User: The target is a nuclease from an unclassified Bacteroidota bacterium, possibly just one domain of it. Where does this 90-residue minibinder sit?

Target: MMRLAWIGGLLMFSVTPALGQSFTGLVEEVQDGHTMTVVHDGQMSMVRLHGLYAPELSQPYGEEAATYLRTRIEGREVRVRVRDRDRFGRLVARVFRNGREVNRQLLRAGFAWYYWWYDEYTQEAARDQALEYRAQQANRGLWAQARPIPPWDWRDEGHAVSGRESGPTYLQYDPEGRPRDCDEFETQQQAQRFLETALSDVTTRLDQDGDGVACEQ

Starting binder: MKEKNKELIEEIETSKKKLKIRIFIVDDLLIVYIIRKDGKKKGKHAIFNNKTGGLNFSPYIKKEDKEELKEVIEKLRKKYTFEELKKLVE

Modelled complex:
Amino acid sequence: MMRLAWIGGLLMFSVTPALGQSFTGLVEEVQDGHTMTVVHDGQMSMVRLHGLYAPELSQPYGEEAATYLRTRIEGREVRVRVRDRDRFGRLVARVFRNGREVNRQLLRAGFAWYYWWYDEYTQEAARDQALEYRAQQANRGLWAQARPIPPWDWRDEGHAVSGRESGPTYLQYDPEGRPRDCDEFETQQQAQRFLETALSDVTTRLDQDGDGVACEQ
Amino acid sequence: MKEKNKELIEEIETSKKKLKIRIFIVDDLLIVYIIRKDGKKKGKHAIFNNKTGGLNFSPYIKKEDKEELKEVIEKLRKKYTFEELKKLVE
């Protein structure tokens, strides 16, 4: 999206990154093992790493994953390749520093889970999945745990950043959690509320015709 | 500059139904996805490690889908050697 502004005979453009476009920016802050803020072209974007899910900060290896990412990119220039935008305004992206993709570095080192729901069935996704598998077999990072808990299950058990374990039924489902099927909800209203609050990529199974109504009979 | 593997899509008849699958090879790994009729993305996959014989599945996989993926892997390995699969996806 381009916004035209005229200032004293000078034409200025503000360009919102499109899907598949790349931009260069400065990583101002790493919030956790898969989220950062990037300053670019006079604006700030929240960026989420595509294709993976790092442990939550409250979860075992959460701080380690954040530190691993921070030491690599915080305060540094990165190239961001936009793959998607989520409903919270974050750019879902592949991020590169010095030509090396940090998404893959986290997977290879055992600081993130491959998140299969974000991907098309592509060779890129298969390579990411292979990196996770190899980290598991080598007991790297979080895979050294006897029973590693995925971050989406951690959130469902009430161990999320907010520490919530219960609440109104529609709030017990983590909008950044795992994809849900219609048979996991007690009522259509619960599914509808989840659809309205969750990331689009985790709600695809609830509204397969895309009309905004969950779990139509 | 970059390593590219061709996607391979096959139809495999299991004991229960006919499936469309997407096949990838990464190093010694055979990775298989079940393609849904509606073409929507789904995380139903299996990883077969040709070096160790190990078999892994996507999280939240239903028992029915797990058994189907096992059959697919078995049928693929009877039909093709691993080296033949590598050539088909190159």
């Amino acid at each position: 999206m381009m916004r035209l502004a005229w200032i004293g005979g000078l034409l200025m453009f503000s360009v919102t990154p499109a899907l598949g476009q790349s931009f260069t920016g400065l990583v101002e802050e790493v919030q956790d093992g898969h989220t950062m803020t990037v300053v670019h072209d006079g604006q700030m974007s929240m960026v989420r790493l595509h294709g993976l899910y790092a442990p939550e900060l409250s979860q075992p290896y959460g701080e380690e994953a954040a530190t691993y990412l921070r030491t690599r990119i915080e305060g540094r220039e990165v190239r961001v390749r936009v793959r998607d935008r989520d409903r919270f305004g974050r750019l879902v992206a592949r991020v590169f520093r010095n030509g090396r993709e940090v998404n893959r570095q986290l997977l290879r080192a055992g600081f993130a889970w491959y998140y299969w729901w974000y991907d098309e069935y592509t060779q890129e996704a298969a390579r990411d999945q292979a990196l996770e598998y190899r980290a598991q077999q080598a007991n790297r990072g979080l895979w050294a745990q006897a029973r590693p808990i995925p971050p989406w299950d951690w959130r469902d058990e009430g161990h999320a950043v907010s520490g919530r374990e219960s609440g109104p039924t529609y709030l017990q489902y983590d909008p950044e959690g795992r994809p849900r099927d219609c048979d996991e909800f007690e009522t259509q209203q619960q599914a509808q509320r989840f659809l309205e609050t969750a990331l689009s990529d985790v709600t695809t199974r609830l509204d397969q015709d895309g009309d905004g109504v969950a779990c139509e009979q | 500059m970059k390593e590219k593997n061709k996607e391979l899509i096959e139809e495999i008849e299991t004991s229960k139904k006919k499936l469309k699958i997407r096949i990838f090879i990464v190093d010694d790994l055979l990775i298989v996805y079940i393609i849904r009729k509606d073409g929507k993305k789904k995380g139903k996959h299996a990883i077969f490690n040709n070096k160790t014989g190990g078999l892994n599945f996507s999280p939240y996989i239903k028992k029915e889908d797990k058994e189907e993926l096992k059959e697919v892997i078995e049928k693929l390995r009877k039909k093709y050697t691993f080296e033949e699969l590598k050539k088909l996806v190159e």

Reply: Its strands lie across the target helix bearing Gln123, Ala126, Arg127, Gln129, Ala130 and Tyr133, beside a loop carrying Trp116 and Tyr121. All structures and outcomes here come from comparing computed predictions, not from measurement.

User: What would you expect from mutating the binder's Lys2 to Glu, Asn5 to Gln and Ile31 to Val?

Reply: Expect stronger binding, probably, so this becomes the current lead. Lys2 has no stable partner, whereas Glu2 forms salt bridges with the target's Arg104 and Arg127. Gln5 trades a hydrogen bond to target Arg127 for a backbone one with Gln123, and strand residue 31 still rests on target Ala126. Charge pairing is a plausible cause, though no mutation is isolated.

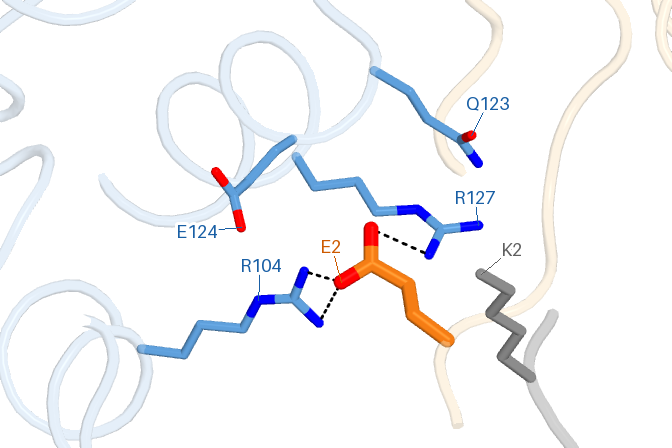
Lys2 to Glu near target Arg104 and Arg127, with the old side chain gray, the new one orange and target residues blue. Only one of the repeated predictions is pictured each time, with dashes for its possible hydrogen bonds; a bond that most other predictions lack is treated as absent in the text.

User: Should Lys41 to Gly bind worse than the current lead?

Reply: No, it should bind about the same, so the lead stays. The binder shifts, and this loop position swaps packing on target Glu120 for a backbone hydrogen bond with Tyr121. The lysine seems dispensable.

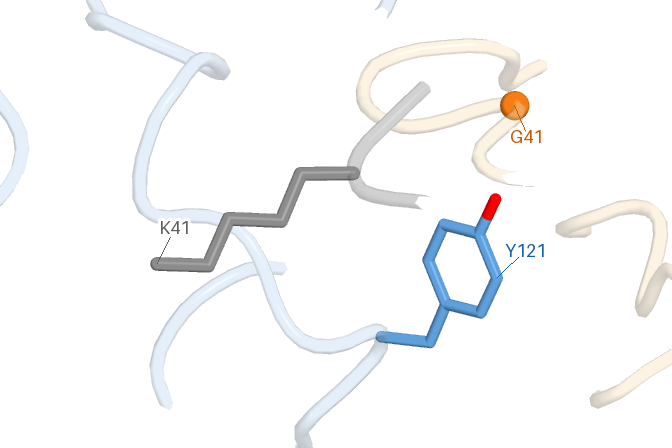
Lys41 to Gly beside target Tyr121.

User: Tell me plainly whether Gly43 to Ile helps or harms.

Reply: Neither, in the prediction, and it is not kept. The loop glycine grazes target Trp116, while isoleucine packs against Trp116 and Arg205 in a shifted pose. The added contact brings no net gain.

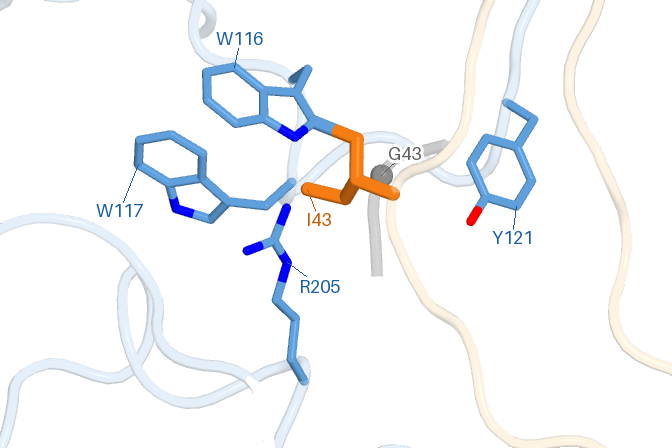
Gly43 to Ile among target Trp116, Trp117, Tyr121 and Arg205.

User: Is Tyr60 to Gly deleterious?

Reply: No, it is predicted to be neutral, leaving the lead unchanged. This loop loses its hydrogen bond and packing with target Asp153. The binder resettles, bringing its Pro59 against target Trp152 and its Lys62 against target Asp183, which may compensate.

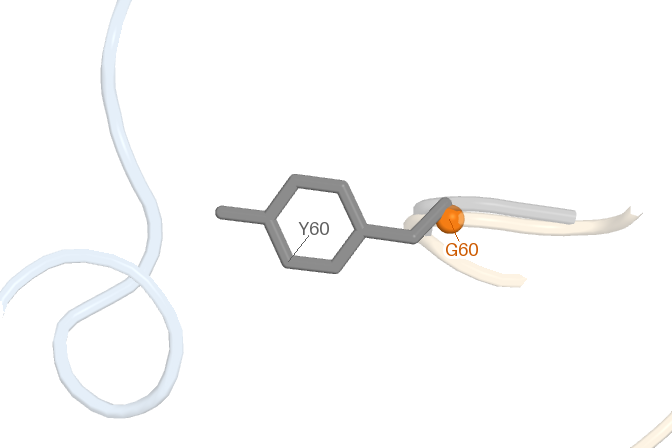
Tyr60 to Gly, with no target residue near enough to draw.

User: Is binding diminished with Phe24 to Tyr?

Reply: No, modelled binding is about level, and Phe24 stays. On this strand, phenylalanine covers target Tyr121, Thr122, Gln123 and Ala126. Tyrosine keeps most of that and hydrogen-bonds to the backbone of target Tyr121 and Gln123, perhaps just repaying the cost of taking its hydroxyl out of water.

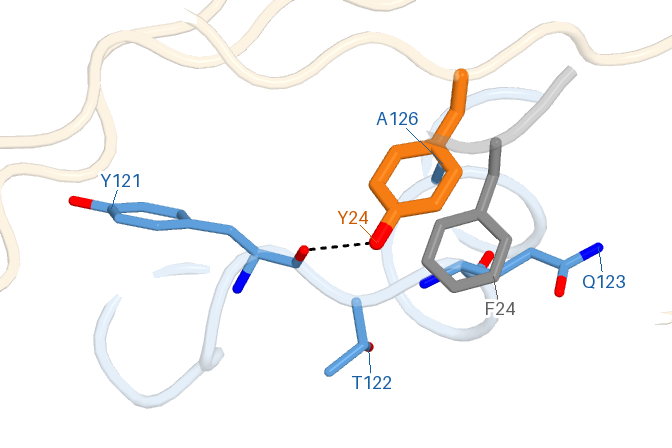
Phe24 to Tyr against target Tyr121, Thr122, Gln123 and Ala126.

User: What would you expect from Glu3 to Asp, His45 to Phe and Pro59 to Ser?

Reply: Expect roughly unchanged binding, so none carries forward. Asp3 keeps the backbone hydrogen bonds with target Gln123 and Arg127. Phe45 touches target Gln129 but cannot hydrogen-bond as histidine does, and Ser59 gives up proline's packing on target Trp116. The pose shifts and apparently absorbs these losses.

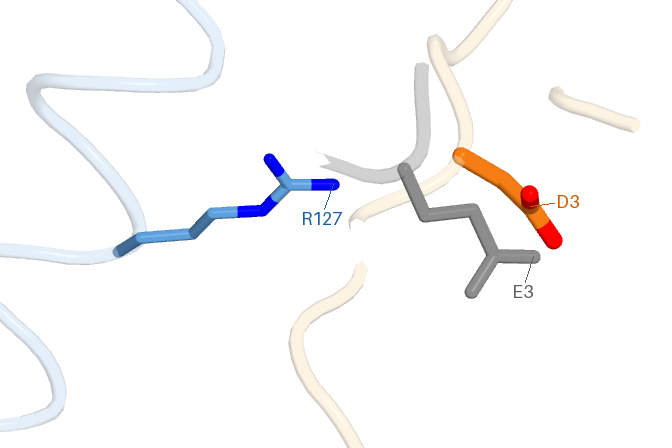
Glu3 to Asp near target Arg127.

User: Should His45 to Ser bind worse than the current lead?

Reply: No, it should bind better, and it becomes the lead. Histidine on this strand packs and hydrogen-bonds with target Gln129, while serine only brushes Gln129 and Trp116. Binder Tyr60 gains contact with target Trp117. The contacts don't clearly explain the improvement, though a smaller residue may ease the fit.

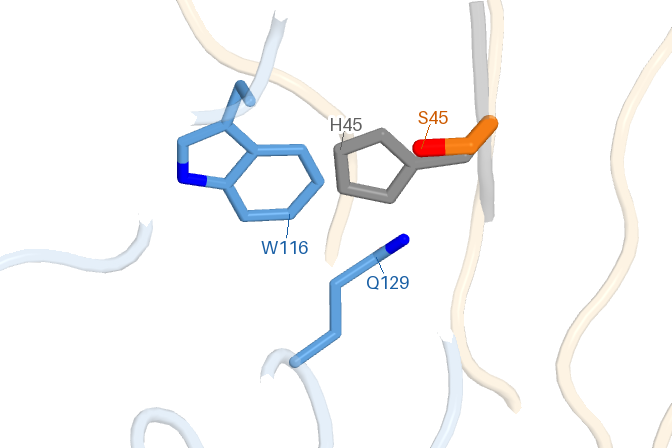
His45 to Ser near target Trp116 and Gln129.

User: Tell me plainly whether Phe24 to Leu, Ile34 to Val and Asn49 to Val help or harm.

Reply: They harm predicted binding badly and are dropped. Leu24 reaches only Ala126 of the target patch the ring covers. Val49 loses asparagine's hydrogen bond and packing with target Tyr133, Val34 loses a faint touch on target Tyr121, and the binder moves. The changes at 24 and 49 are the likelier causes.

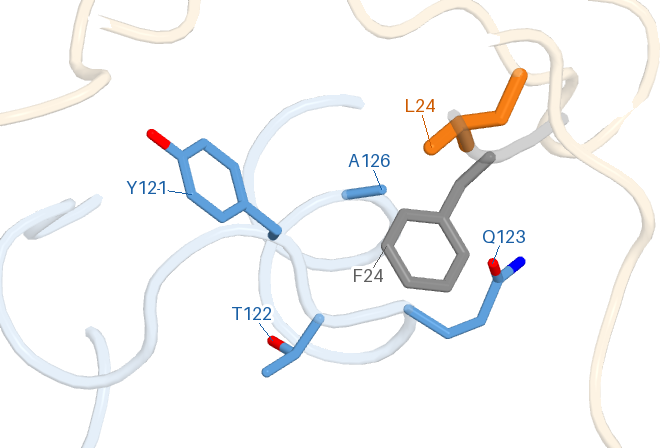
Phe24 to Leu beside target Tyr121, Thr122, Gln123 and Ala126.

User: Is combining Val26 to Tyr, Val31 to Gln and Arg36 to Thr deleterious?

Reply: Yes, it is computed to be deleterious, so the lead stands. Both strand valines rest on target Ala126. Tyr26 and Gln31 add hydrogen bonds to the helix backbone, and loop residue Thr36 adds one with target Tyr121, but binder Glu3, Tyr33 and Lys44 lose backbone-mediated bonds. Larger polar groups may suit this alanine surface poorly.

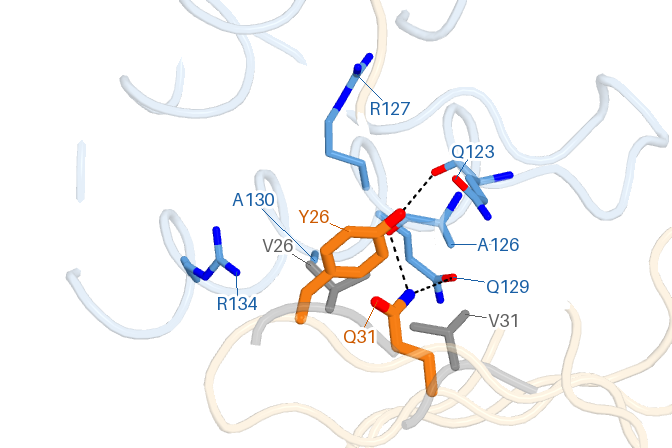
Val26 to Tyr and Val31 to Gln over target Gln123, Ala126, Arg127 and Ala130.

User: Is binding diminished with Arg22 to Lys?

Reply: No, it is predicted to hold steady, and Arg22 stays. Both long, positive side chains reach from the strand to pack on target Tyr121 and hydrogen-bond to its backbone, so they appear interchangeable.

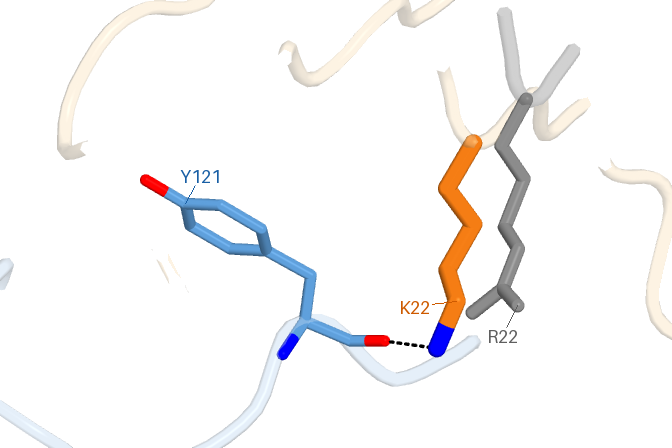
Arg22 to Lys beside target Tyr121.

User: What would you expect from Ile47 to Pro?

Reply: Expect much weaker binding, so it is discarded. Proline touches target Gln129 and Tyr133 as isoleucine does, but it lacks the backbone NH used in strand pairing and probably distorts the sheet. The pose changes, and binder Lys41 and Lys44 lose their hold on target Tyr121.

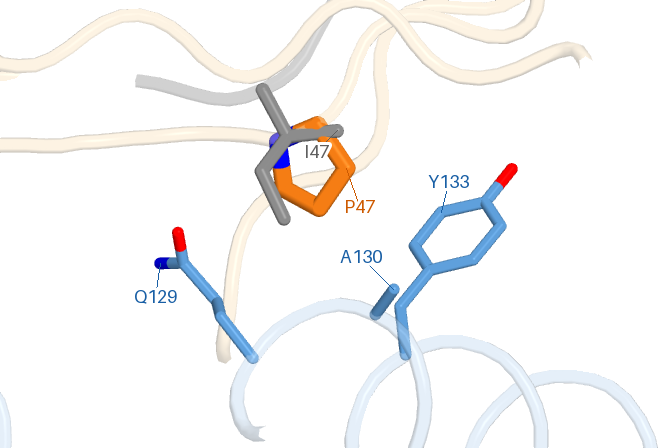
Ile47 to Pro against target Gln129, Ala130 and Tyr133.

User: Should Val26 to Leu, Tyr33 to Met and Lys44 to Phe bind worse than the current lead?

Reply: Yes, far worse by prediction, and the lead remains. Met33 keeps some packing but loses the strand tyrosine's hydrogen bonds to target Gln129 and the Ala126 backbone. Leu26 slides from target Ala126 toward Arg127, and Phe44 lacks the backbone bond with target Tyr121 in the altered pose. The blame cannot be divided.

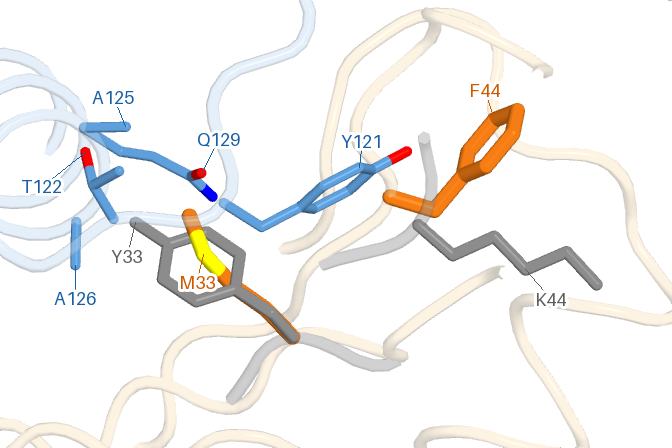
Tyr33 to Met and Lys44 to Phe near target Tyr121, Ala126 and Gln129.

User: Tell me plainly whether Glu3 to Gln, Ile35 to Leu and Asn49 to Lys help or harm.

Reply: They harm modelled binding greatly, and none is kept. The binder shifts, and Gln3 loses the backbone bond with target Gln123, although Leu35 still packs on target Tyr121. Lys49 only skims target Tyr133, suggesting that the short amide fits there better.

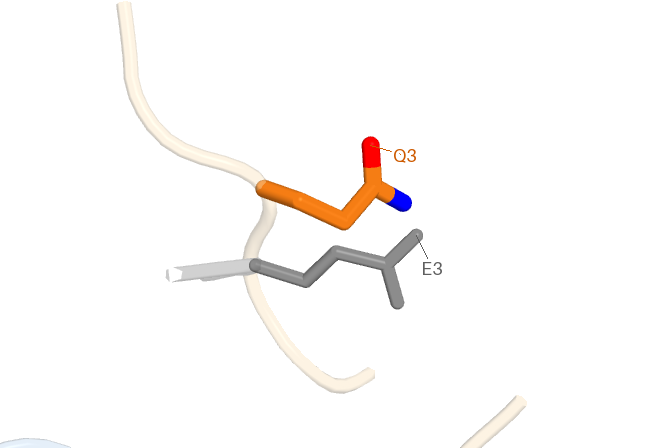
Glu3 to Gln, with no target residue close enough to show.

User: Is combining Arg22 to Trp, Asn49 to Met and Tyr60 to Val deleterious?

Reply: Yes, it is predicted to be severely so, and the lead holds. Trp22 packs on target Tyr121 without the hydrogen bond, Met49 leaves target Tyr133, and Val60 loses contacts including target Trp152 and Asp153. Removing Tyr60 is tolerated in an earlier lead, so suspicion falls more on the other two.

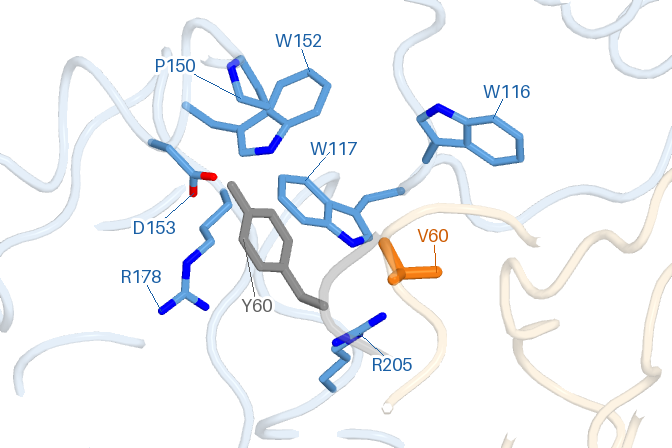
Tyr60 to Val near target Trp117, Trp152, Asp153 and Arg178.

User: Is binding diminished with Val26 to Ile, Asp38 to Lys and Gly43 to Ile?

Reply: No, predicted binding is enhanced, making this the lead. Ile26 keeps valine's packing on target Ala126 and Ala130 and also reaches Arg127. Ile43 exchanges a backbone bond with target Tyr121 for packing on Trp116, while loop residue 38 has no stable partner either way. Ile43 alone is neutral in an earlier lead, so Ile26 is a plausible but unproven contributor.

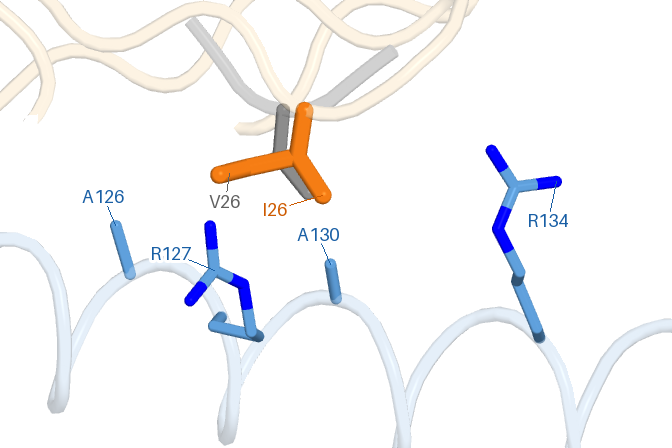
Val26 to Ile over target Ala126, Arg127, Ala130 and Arg134.

User: Which design is best overall?

Reply: That one, which carries Glu2, Gln5, Ile26, Val31, Lys38, Ile43 and Ser45. Its interface is confidently modelled, and it is predicted to bind far better than the start.

Final binder: MEEKQKELIEEIETSKKKLKIRIFIIDDLLVVYIIRKKGKKKIKSAIFNNKTGGLNFSPYIKKEDKEELKEVIEKLRKKYTFEELKKLVE

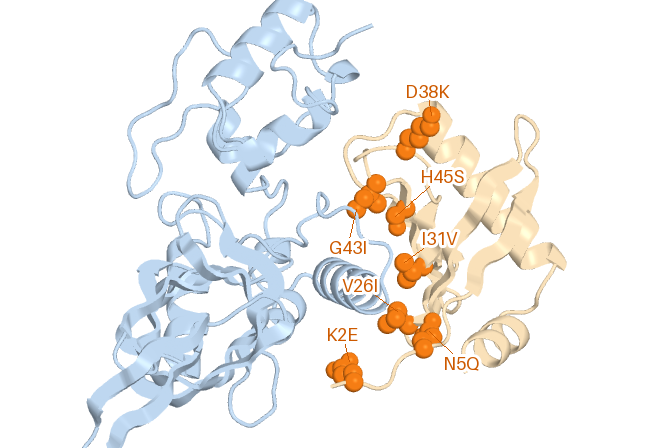
The final complex, with the target pale blue, the binder pale orange and side chains that differ from the start as orange spheres.

User: What does this target want from a binder?

Reply: The predictions favor an intact sheet laying compact hydrophobic residues, Ile26, Leu29 and Val31, over the target's Ala126 and Ala130. They favor an aromatic ring at binder position 24 and a long hydrogen-bond donor at 22, both near target Tyr121. Binder Tyr33 bonds to target Gln129, Ile47 and Asn49 meet target Tyr133, and a small serine suits position 45.

Around the edge, the best design pairs charges: binder Glu2 with target Arg104 and Arg127, binder Asp27 with target Arg134, and binder Lys42 with target Asp181 and Asp183. Binder positions 41 and 60 seem tolerant.

The clearest thing to avoid is proline at 47. Replacing Asn49 or Tyr33, removing the ring at 24 and putting larger polar residues over the alanines also look unfavorable, although each appears only alongside other mutations.